Shaping a nanobody against the kinase RdoA

The starting design is a nanobody that rests on a largely helical, aromatic surface of RdoA, a Ser/Thr protein kinase from Paenibacillus.

Target sequence: MIPSNFVFHEQEARAIDFGACGFGYYLFDLGWTLSYIHPAFRDQLLESYTQQFDLPHNYVQRLEGFFVAAQLETMNFWLGLPEANEWLPCHISKLARREFKRYVNKEEFLFSGTPYWE

Starting nanobody: QVQLVESGGGSVQAGGSLRLSCAASGSTSNIQVWGWFRQAPGKEREGVAALVLDLGAIYYANSVKGRFTVSLDNAKNTVYLQMNSLKPEDTALYYCAALEAVPPGGHLYPREYYWGQGTQVTVSA

Folding the sequences together gives this model.
Amino acid sequence: MIPSNFVFHEQEARAIDFGACGFGYYLFDLGWTLSYIHPAFRDQLLESYTQQFDLPHNYVQRLEGFFVAAQLETMNFWLGLPEANEWLPCHISKLARREFKRYVNKEEFLFSGTPYWE
Amino acid sequence: QVQLVESGGGSVQAGGSLRLSCAASGSTSNIQVWGWFRQAPGKEREGVAALVLDLGAIYYANSVKGRFTVSLDNAKNTVYLQMNSLKPEDTALYYCAALEAVPPGGHLYPREYYWGQGTQVTVSA
Repeated sequence: MIPSNFVFHEQEARAIDFGACGFGYYLFDLGWTLSYIHPAFRDQLLESYTQQFDLPHNYVQRLEGFFVAAQLETMNFWLGLPEANEWLPCHISKLARREFKRYVNKEEFLFSGTPYWE
Repeated sequence: QVQLVESGGGSVQAGGSLRLSCAASGSTSNIQVWGWFRQAPGKEREGVAALVLDLGAIYYANSVKGRFTVSLDNAKNTVYLQMNSLKPEDTALYYCAALEAVPPGGHLYPREYYWGQGTQVTVSA
């Protein structure tokens, strides 16, 4: 979960609370956000995030897993709305050829390779 | 369904300025990310700037930091790219992009990215 403009200050307080509760929830939320942020901007997003939170040593692998989970959840949501999901077959095909292919092959995809929206 | 139309491109000499506009129309209430991209001849498309509403954040490519500024007029559903101190290497076709996502209540469910057809920027030495 990543906040909107008016919720941003509230999410900063919630992010502090999450630091006390569990580290995995921050990586899940971050991985979800990265699933829709263009790769050209992911380094800058992560840099701004690390000003508030430390990342574990294998964070890229964990974030890629959460990216994949986020995309699968998003696909499941849109599969339930057939009148609004005409774009979804192309989206799935691109993921399968790009991020998911690299993930299955144990190759990094967050900062390299052709993203699904190209 | 969102349509994006870029404008404001043109020819300018190095050191000059241009302001690009990208107007969104259609079902625009769920746009959560705005982006500017560019593609020079013979090169891959690269990101220039992004405005991420959910984060309240703006990101810039290192090559344009300090020279380019993104802004949003929410009332007009229009994002701008102010380009100052232009260089010949800024010559490219500039594209606007927008990500539509289902409104918040938890995580966003992105629907798709929309792309404009681009506006040409040419910077002569």

The binder's long CDR3 loop lies across target Trp32, Tyr36, Phe77, Trp78 and Trp87, while CDR2 and nearby framework cover target Ile37, Phe41 and Gln44. Numbering is sequential along each chain and follows no antibody scheme. All structures, and whether binding rises or falls, are computed predictions that no measurement has confirmed. Each variant is built on the current lead, initially this design.

What does p.Leu53Phe + p.Arg111Ala do? Predicted affinity is far lower, and no reliable pose emerges. Binder Leu53 has no steady contact, but Arg111 lies against target Trp78 and Trp87, hydrogen-bonds to the Ala84 backbone and pairs with Glu86. Alanine's lack of reach and charge is a plausible cause.

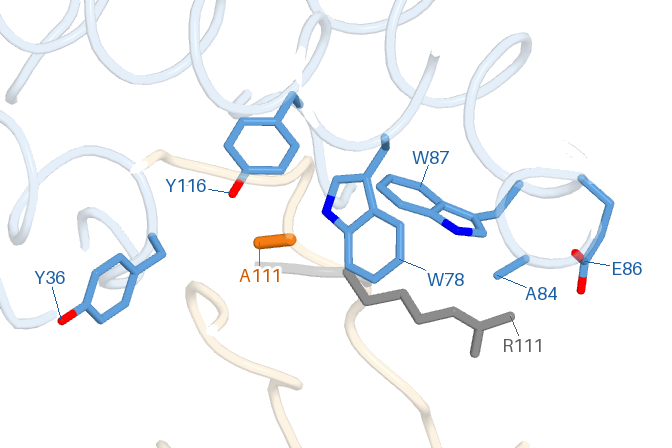
p.Arg111Ala overlaid on the earlier pose, with the old side chain gray, the new one orange, and target residues including Trp78 and Trp87 blue. Here and below, any dashes link polar atoms that lie close in one sampled model; the description keeps to bonds found in a majority of the models.

How does p.Leu108Met + p.Arg111Phe fare? By the model it is much less likely to bind, and its placement is uncertain. Binder Leu108 touches target Tyr36 and forms a backbone hydrogen bond to Trp32. Methionine could keep that bond, whereas phenylalanine cannot reproduce arginine's polar contacts.

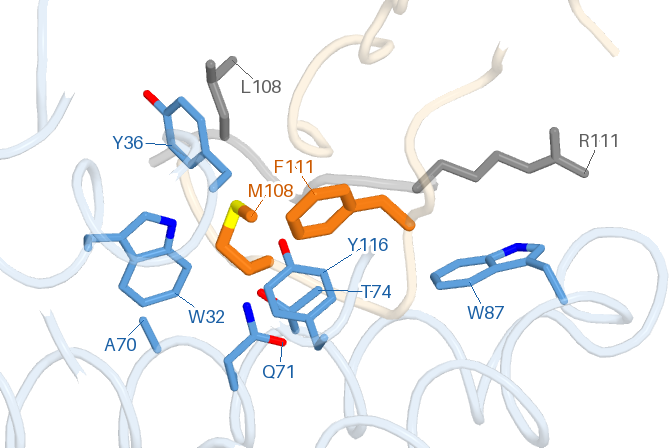
p.Leu108Met + p.Arg111Phe on the earlier pose, near target Trp32, Tyr36 and Trp87.

What about p.Tyr59Asn + p.Tyr109Arg? Predicted affinity drops steeply, leaving no dependable structure. In the current lead, CDR2's Tyr59 covers target Phe41, Gln44 and Leu45, and CDR3's Tyr109 meets Trp32, Thr74 and Phe77. Removing both rings probably weakens two separate patches.

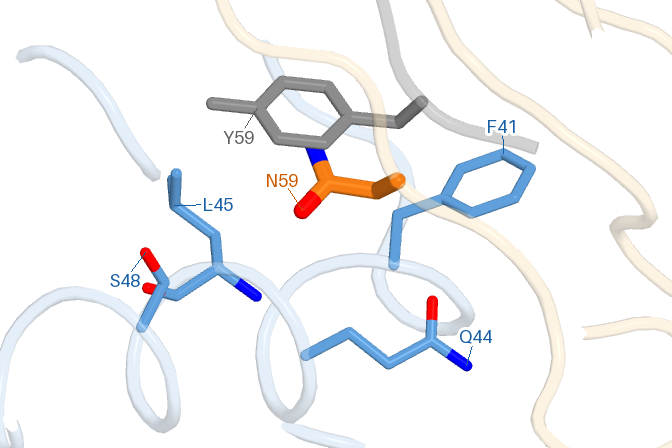
p.Tyr59Asn beside target Phe41, Gln44 and Leu45.

Does p.Val33Ile + p.Val102Ile + p.Arg111Lys make a difference? Predicted affinity is about the same, so the current lead stays. In CDR1, Ile33 still touches target Tyr36, while CDR3's Ile102 keeps Trp78 but loses Phe77. Binder Lys111 retains both tryptophan contacts without the bonds to target Ala84 and Glu86, suggesting those bonds are dispensable.

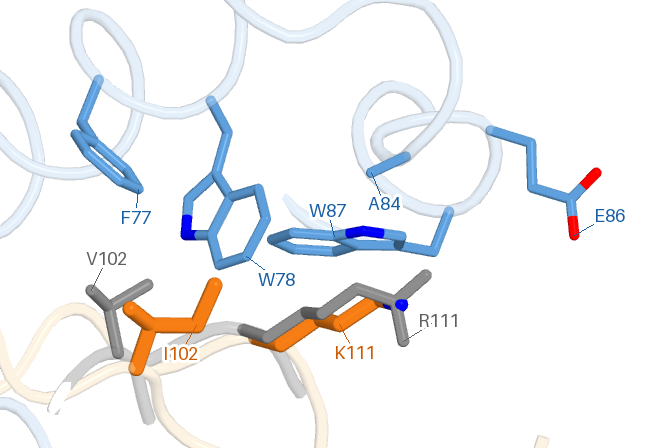
p.Val102Ile + p.Arg111Lys with target Phe77, Trp78 and Trp87.

What follows from p.Leu55Val + p.Leu99Trp + p.Arg111Val? The model finds binding far less likely and cannot settle on a pose. Binder Leu55 only grazes the target. Tryptophan at CDR3 position 99 may crowd target Tyr36, which the leucine touches, and valine may fall short of Arg111's tryptophan partners.

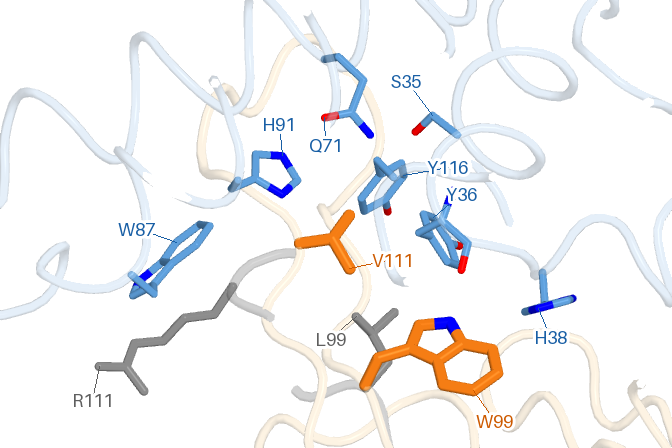
p.Leu99Trp + p.Arg111Val on the earlier pose, near target Tyr36 and Trp87.

And p.Tyr109Thr + p.Arg111Tyr? This variant has much lower predicted affinity and no trustworthy pose. Threonine is probably too small to span target Trp32 and Phe77, and tyrosine removes the positive charge beside Trp78. Either mutation could be responsible.

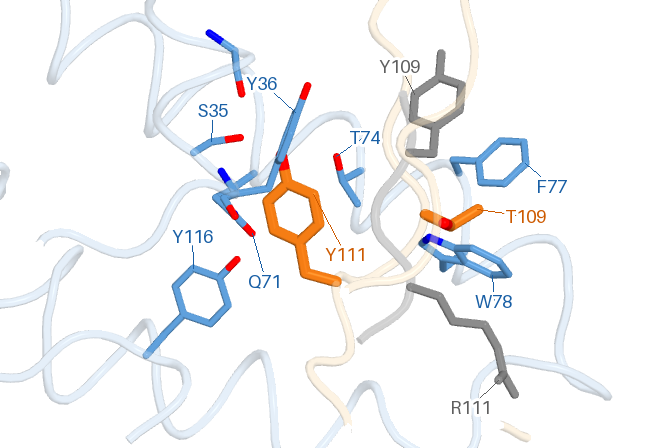
p.Tyr109Thr + p.Arg111Tyr on the earlier pose, among target Trp32, Phe77 and Trp78.

How does p.Leu55Thr + p.Tyr109Phe compare? It is far less likely to bind, by the model, which cannot place it reliably. Binder position 109 loses only a hydroxyl, and Leu55 merely brushes target Phe8, Thr33 and Leu45. These contacts do not explain so large a loss.

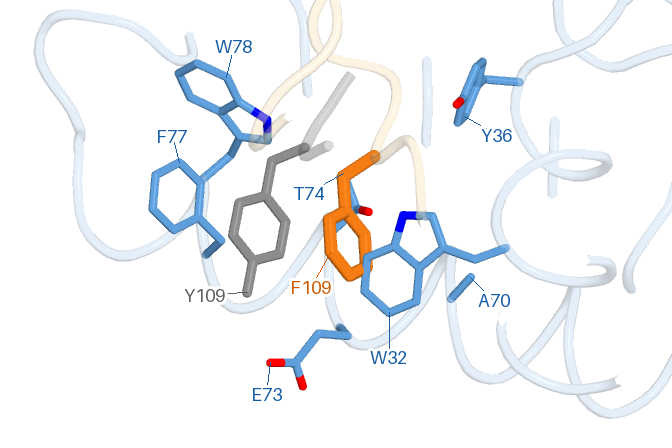
p.Tyr109Phe on the earlier pose, near target Trp32, Glu73 and Phe77.

What happens with p.Ala50Pro + p.Leu108Ile? Predicted affinity is lower. Both positions keep their target partners, Phe41 for Pro50 and Trp32 and Tyr36 for Ile108, but the nanobody shifts. It gains some contacts while its Tyr59 leaves target Phe41 and its Tyr60 loses a backbone hydrogen bond to Gln44, apparently a poor trade.

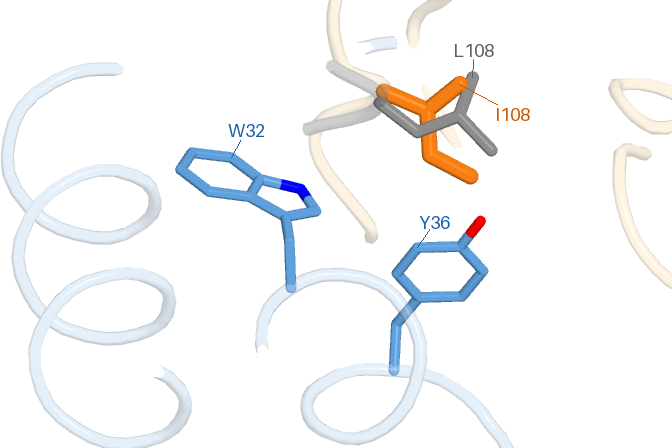
p.Leu108Ile beside target Trp32 and Tyr36.

What is the effect of p.His107Arg + p.Glu112Pro? Predicted affinity is higher, and this becomes the current lead. Binder position 107 stays against target Phe28 and Trp32, exchanging a hydrogen bond to Asp29 for a salt bridge with Glu73, which also gains a hydrogen bond from binder Tyr109. A positive charge seems to suit this acidic spot. Binder Pro112 keeps the contact with target Trp87 and may contribute by stiffening CDR3.

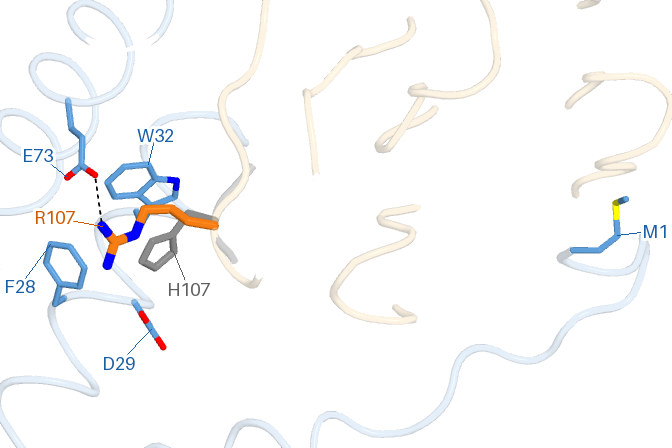
p.His107Arg with target Phe28, Asp29, Trp32 and Glu73.

Where does p.Arg107Thr + p.Tyr109Phe + p.Arg111Met take the design? Modelled binding becomes much less likely, with no clear pose. The mutations remove both groups that bond to target Glu73, along with the charge beside Trp78 and Trp87, so several losses may add up.

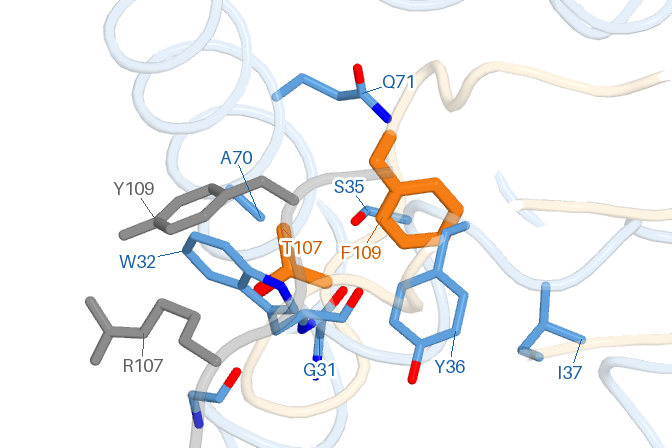
p.Arg107Thr + p.Tyr109Phe on the earlier pose, near target Phe28, Trp32 and Tyr36.

What comes of p.Asp54Asn + p.Leu99Glu + p.Arg111Lys? Predicted affinity falls sharply, and the pose is unresolved. Lysine at 111 is tolerated in an earlier variant, so suspicion turns to the other two. Glutamate puts a negative charge where leucine meets target Tyr36, a ring that CDR2's Asp54 also skims.

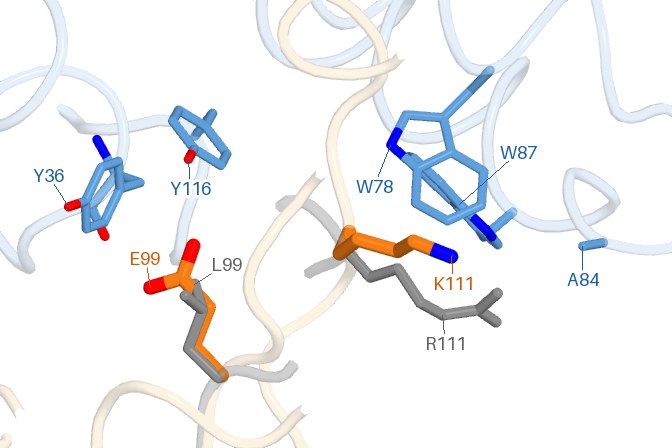
p.Leu99Glu + p.Arg111Lys on the earlier pose, near target Tyr36, Trp78 and Trp87.

How about p.Pro104His + p.Leu108Tyr? The model rates it more likely to bind, and both CDR3 mutations carry forward. His104 reaches target Phe77, where proline had no lasting contact. Tyr108 keeps the backbone bond to target Trp32 but leaves Tyr36, and binder Tyr109 loses its hydrogen bond to Glu73. The added ring contact may outweigh those losses.

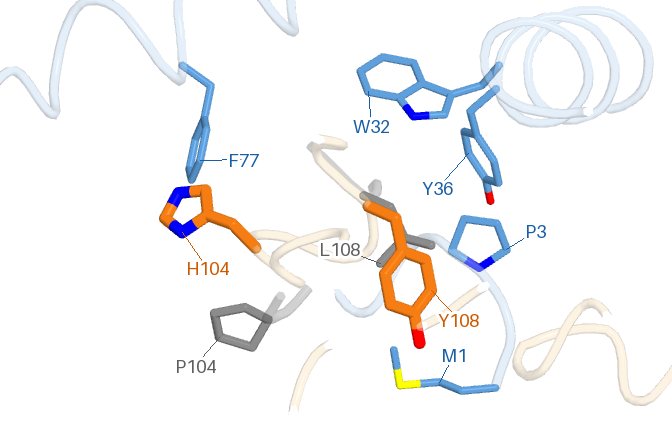
p.Pro104His + p.Leu108Tyr with target Trp32, Tyr36 and Phe77.

What does p.Leu99Lys + p.Ala101Leu + p.Tyr113Leu bring? Higher predicted affinity makes it the current lead. In CDR3, position 99 moves from target Tyr36 to Trp117, and Leu101 takes up Tyr36, which alanine did not steadily touch. Leu113 stays on target Trp117 but gives up tyrosine's hydrogen bond to the Tyr36 backbone. The pose shifts, shedding some contacts while bringing binder Leu55 onto target Thr33 and binder Tyr109 onto Trp78. The gain may come from this whole rearrangement.

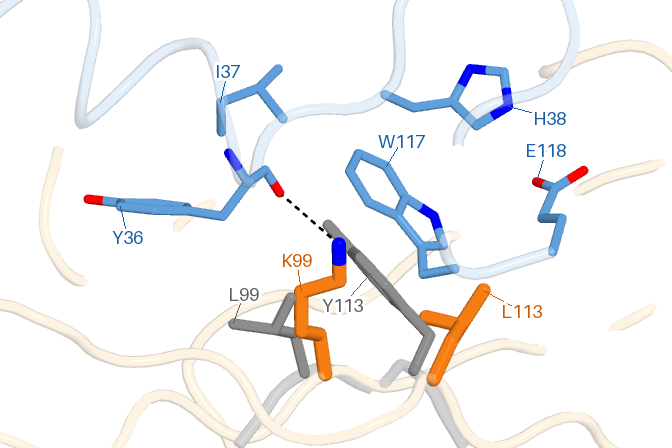
p.Leu99Lys + p.Tyr113Leu with target Tyr36, Trp117 and Glu118.

How does p.Leu101Tyr + p.Arg111His turn out? It is far less likely to bind, by the model, and lacks a convincing pose. Tyrosine may be too bulky for leucine's place against target Tyr36, while histidine, shorter than arginine and mostly neutral, may cover Trp78 poorly.

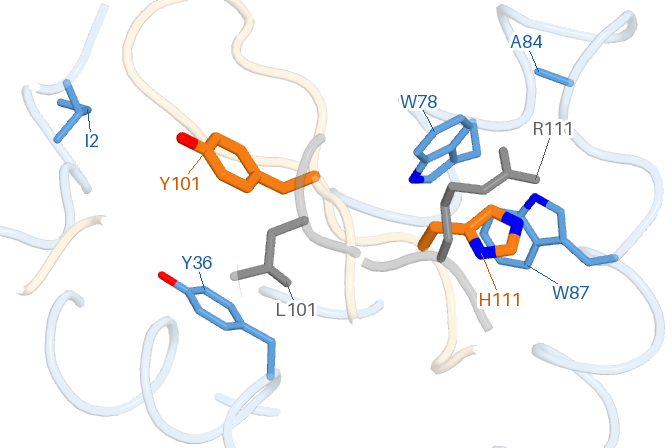
p.Leu101Tyr + p.Arg111His near target Tyr36, Trp78 and Trp87.

What of p.Leu55Ser + p.Tyr109Leu? Predicted affinity is much lower, with no firm placement. Binder Leu55 now sits against target Phe8, Thr33 and Leu45, and Tyr109 against Trp32, Glu73, Thr74, Phe77 and Trp78. Smaller side chains probably leave both sites underfilled.

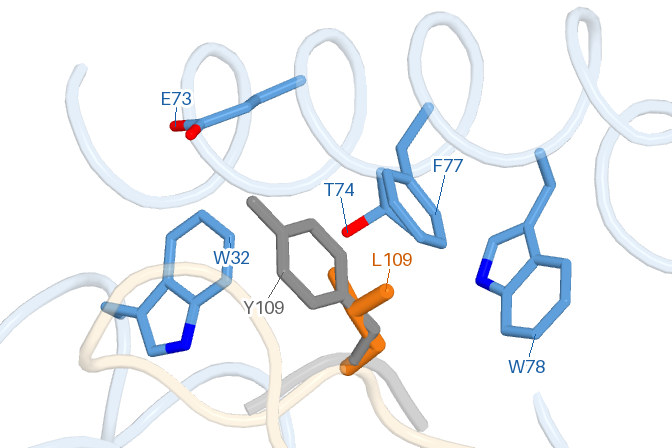
p.Tyr109Leu among target Trp32, Phe77 and Trp78.

Does p.Val52Ile + p.Lys99Ala + p.Pro112Tyr change things? Binding is far less likely, by the model. CDR2's Ile52 keeps target Ile37, but Ala99 loses target Trp117, and Tyr112 holds Trp87 without proline's contact to His91. As the pose shifts, binder Trp115 leaves target Glu118. New contacts, including a salt bridge from binder Arg45 to Glu118, apparently cannot replace the lost packing.

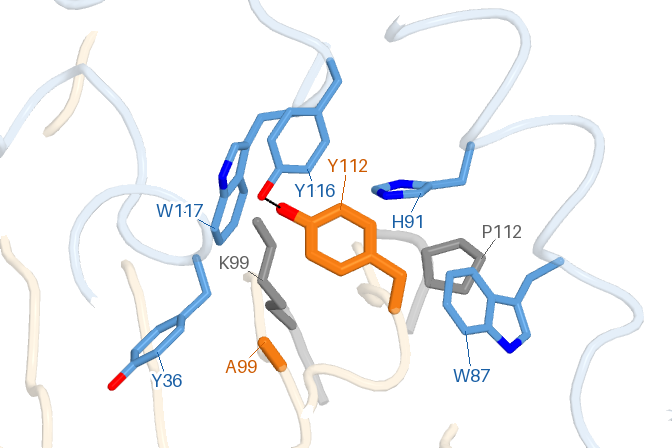
p.Lys99Ala + p.Pro112Tyr with target Trp87, His91 and Trp117.

What results from p.Lys99Leu + p.Leu101Met + p.Leu113Tyr? Predicted affinity is lower. All three new residues contact target Tyr36, with Tyr113 restoring the hydrogen bond to its backbone. However, position 99 leaves target Trp117, and a shift separates binder Leu55 from Thr33 and binder Tyr109 from Trp78. That packing may matter more than extra contact with Tyr36.

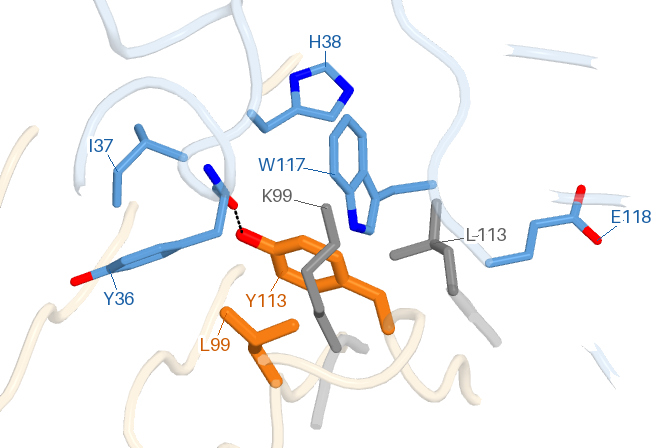
p.Lys99Leu + p.Leu113Tyr with target Tyr36 and Trp117.

The best design overall carries p.Leu99Lys + p.Ala101Leu + p.Pro104His + p.His107Arg + p.Leu108Tyr + p.Glu112Pro + p.Tyr113Leu, all in CDR3. Its predicted affinity is far higher than the starting design's, and its interface is modelled with confidence.

Final nanobody: QVQLVESGGGSVQAGGSLRLSCAASGSTSNIQVWGWFRQAPGKEREGVAALVLDLGAIYYANSVKGRFTVSLDNAKNTVYLQMNSLKPEDTALYYCAAKELVPHGGRYYPRPLYWGQGTQVTVSA

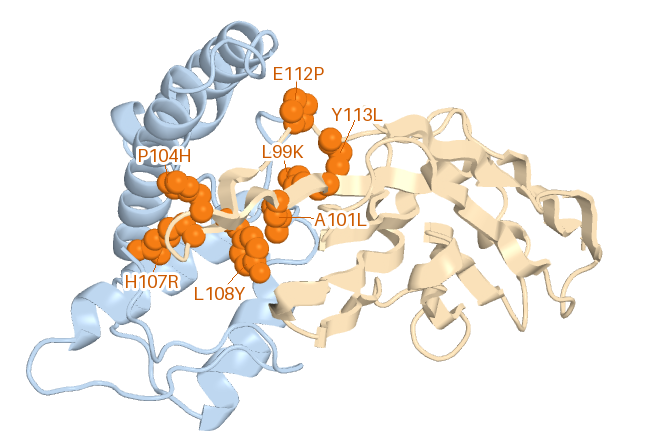
The final complex, with the target pale blue, the binder pale orange and the mutated side chains as orange spheres.

The predictions favor a CDR3 that spreads across RdoA's aromatic surface, although no mutation is tested alone. At its center, they favor Tyr109 among target Trp32, Phe77 and Trp78, and a long, positive side chain at 111 against Trp78. Binder Arg107 suits the nearby acids, pairing with target Asp29 in the final design and Glu73 in some others.

Around that center, the favored binder residues are His104 on target Phe77, Leu101 on Tyr36, Pro112 on Trp87 and His91, and Lys99 and Leu113 on Trp117. CDR2 adds hydrophobic Leu55 and aromatic Tyr59 around target Leu45. The predictions argue against replacing binder Tyr109, even with phenylalanine, removing the charge at 111, shrinking Leu55 or Tyr59, or putting alanine, glutamate or tryptophan at 99.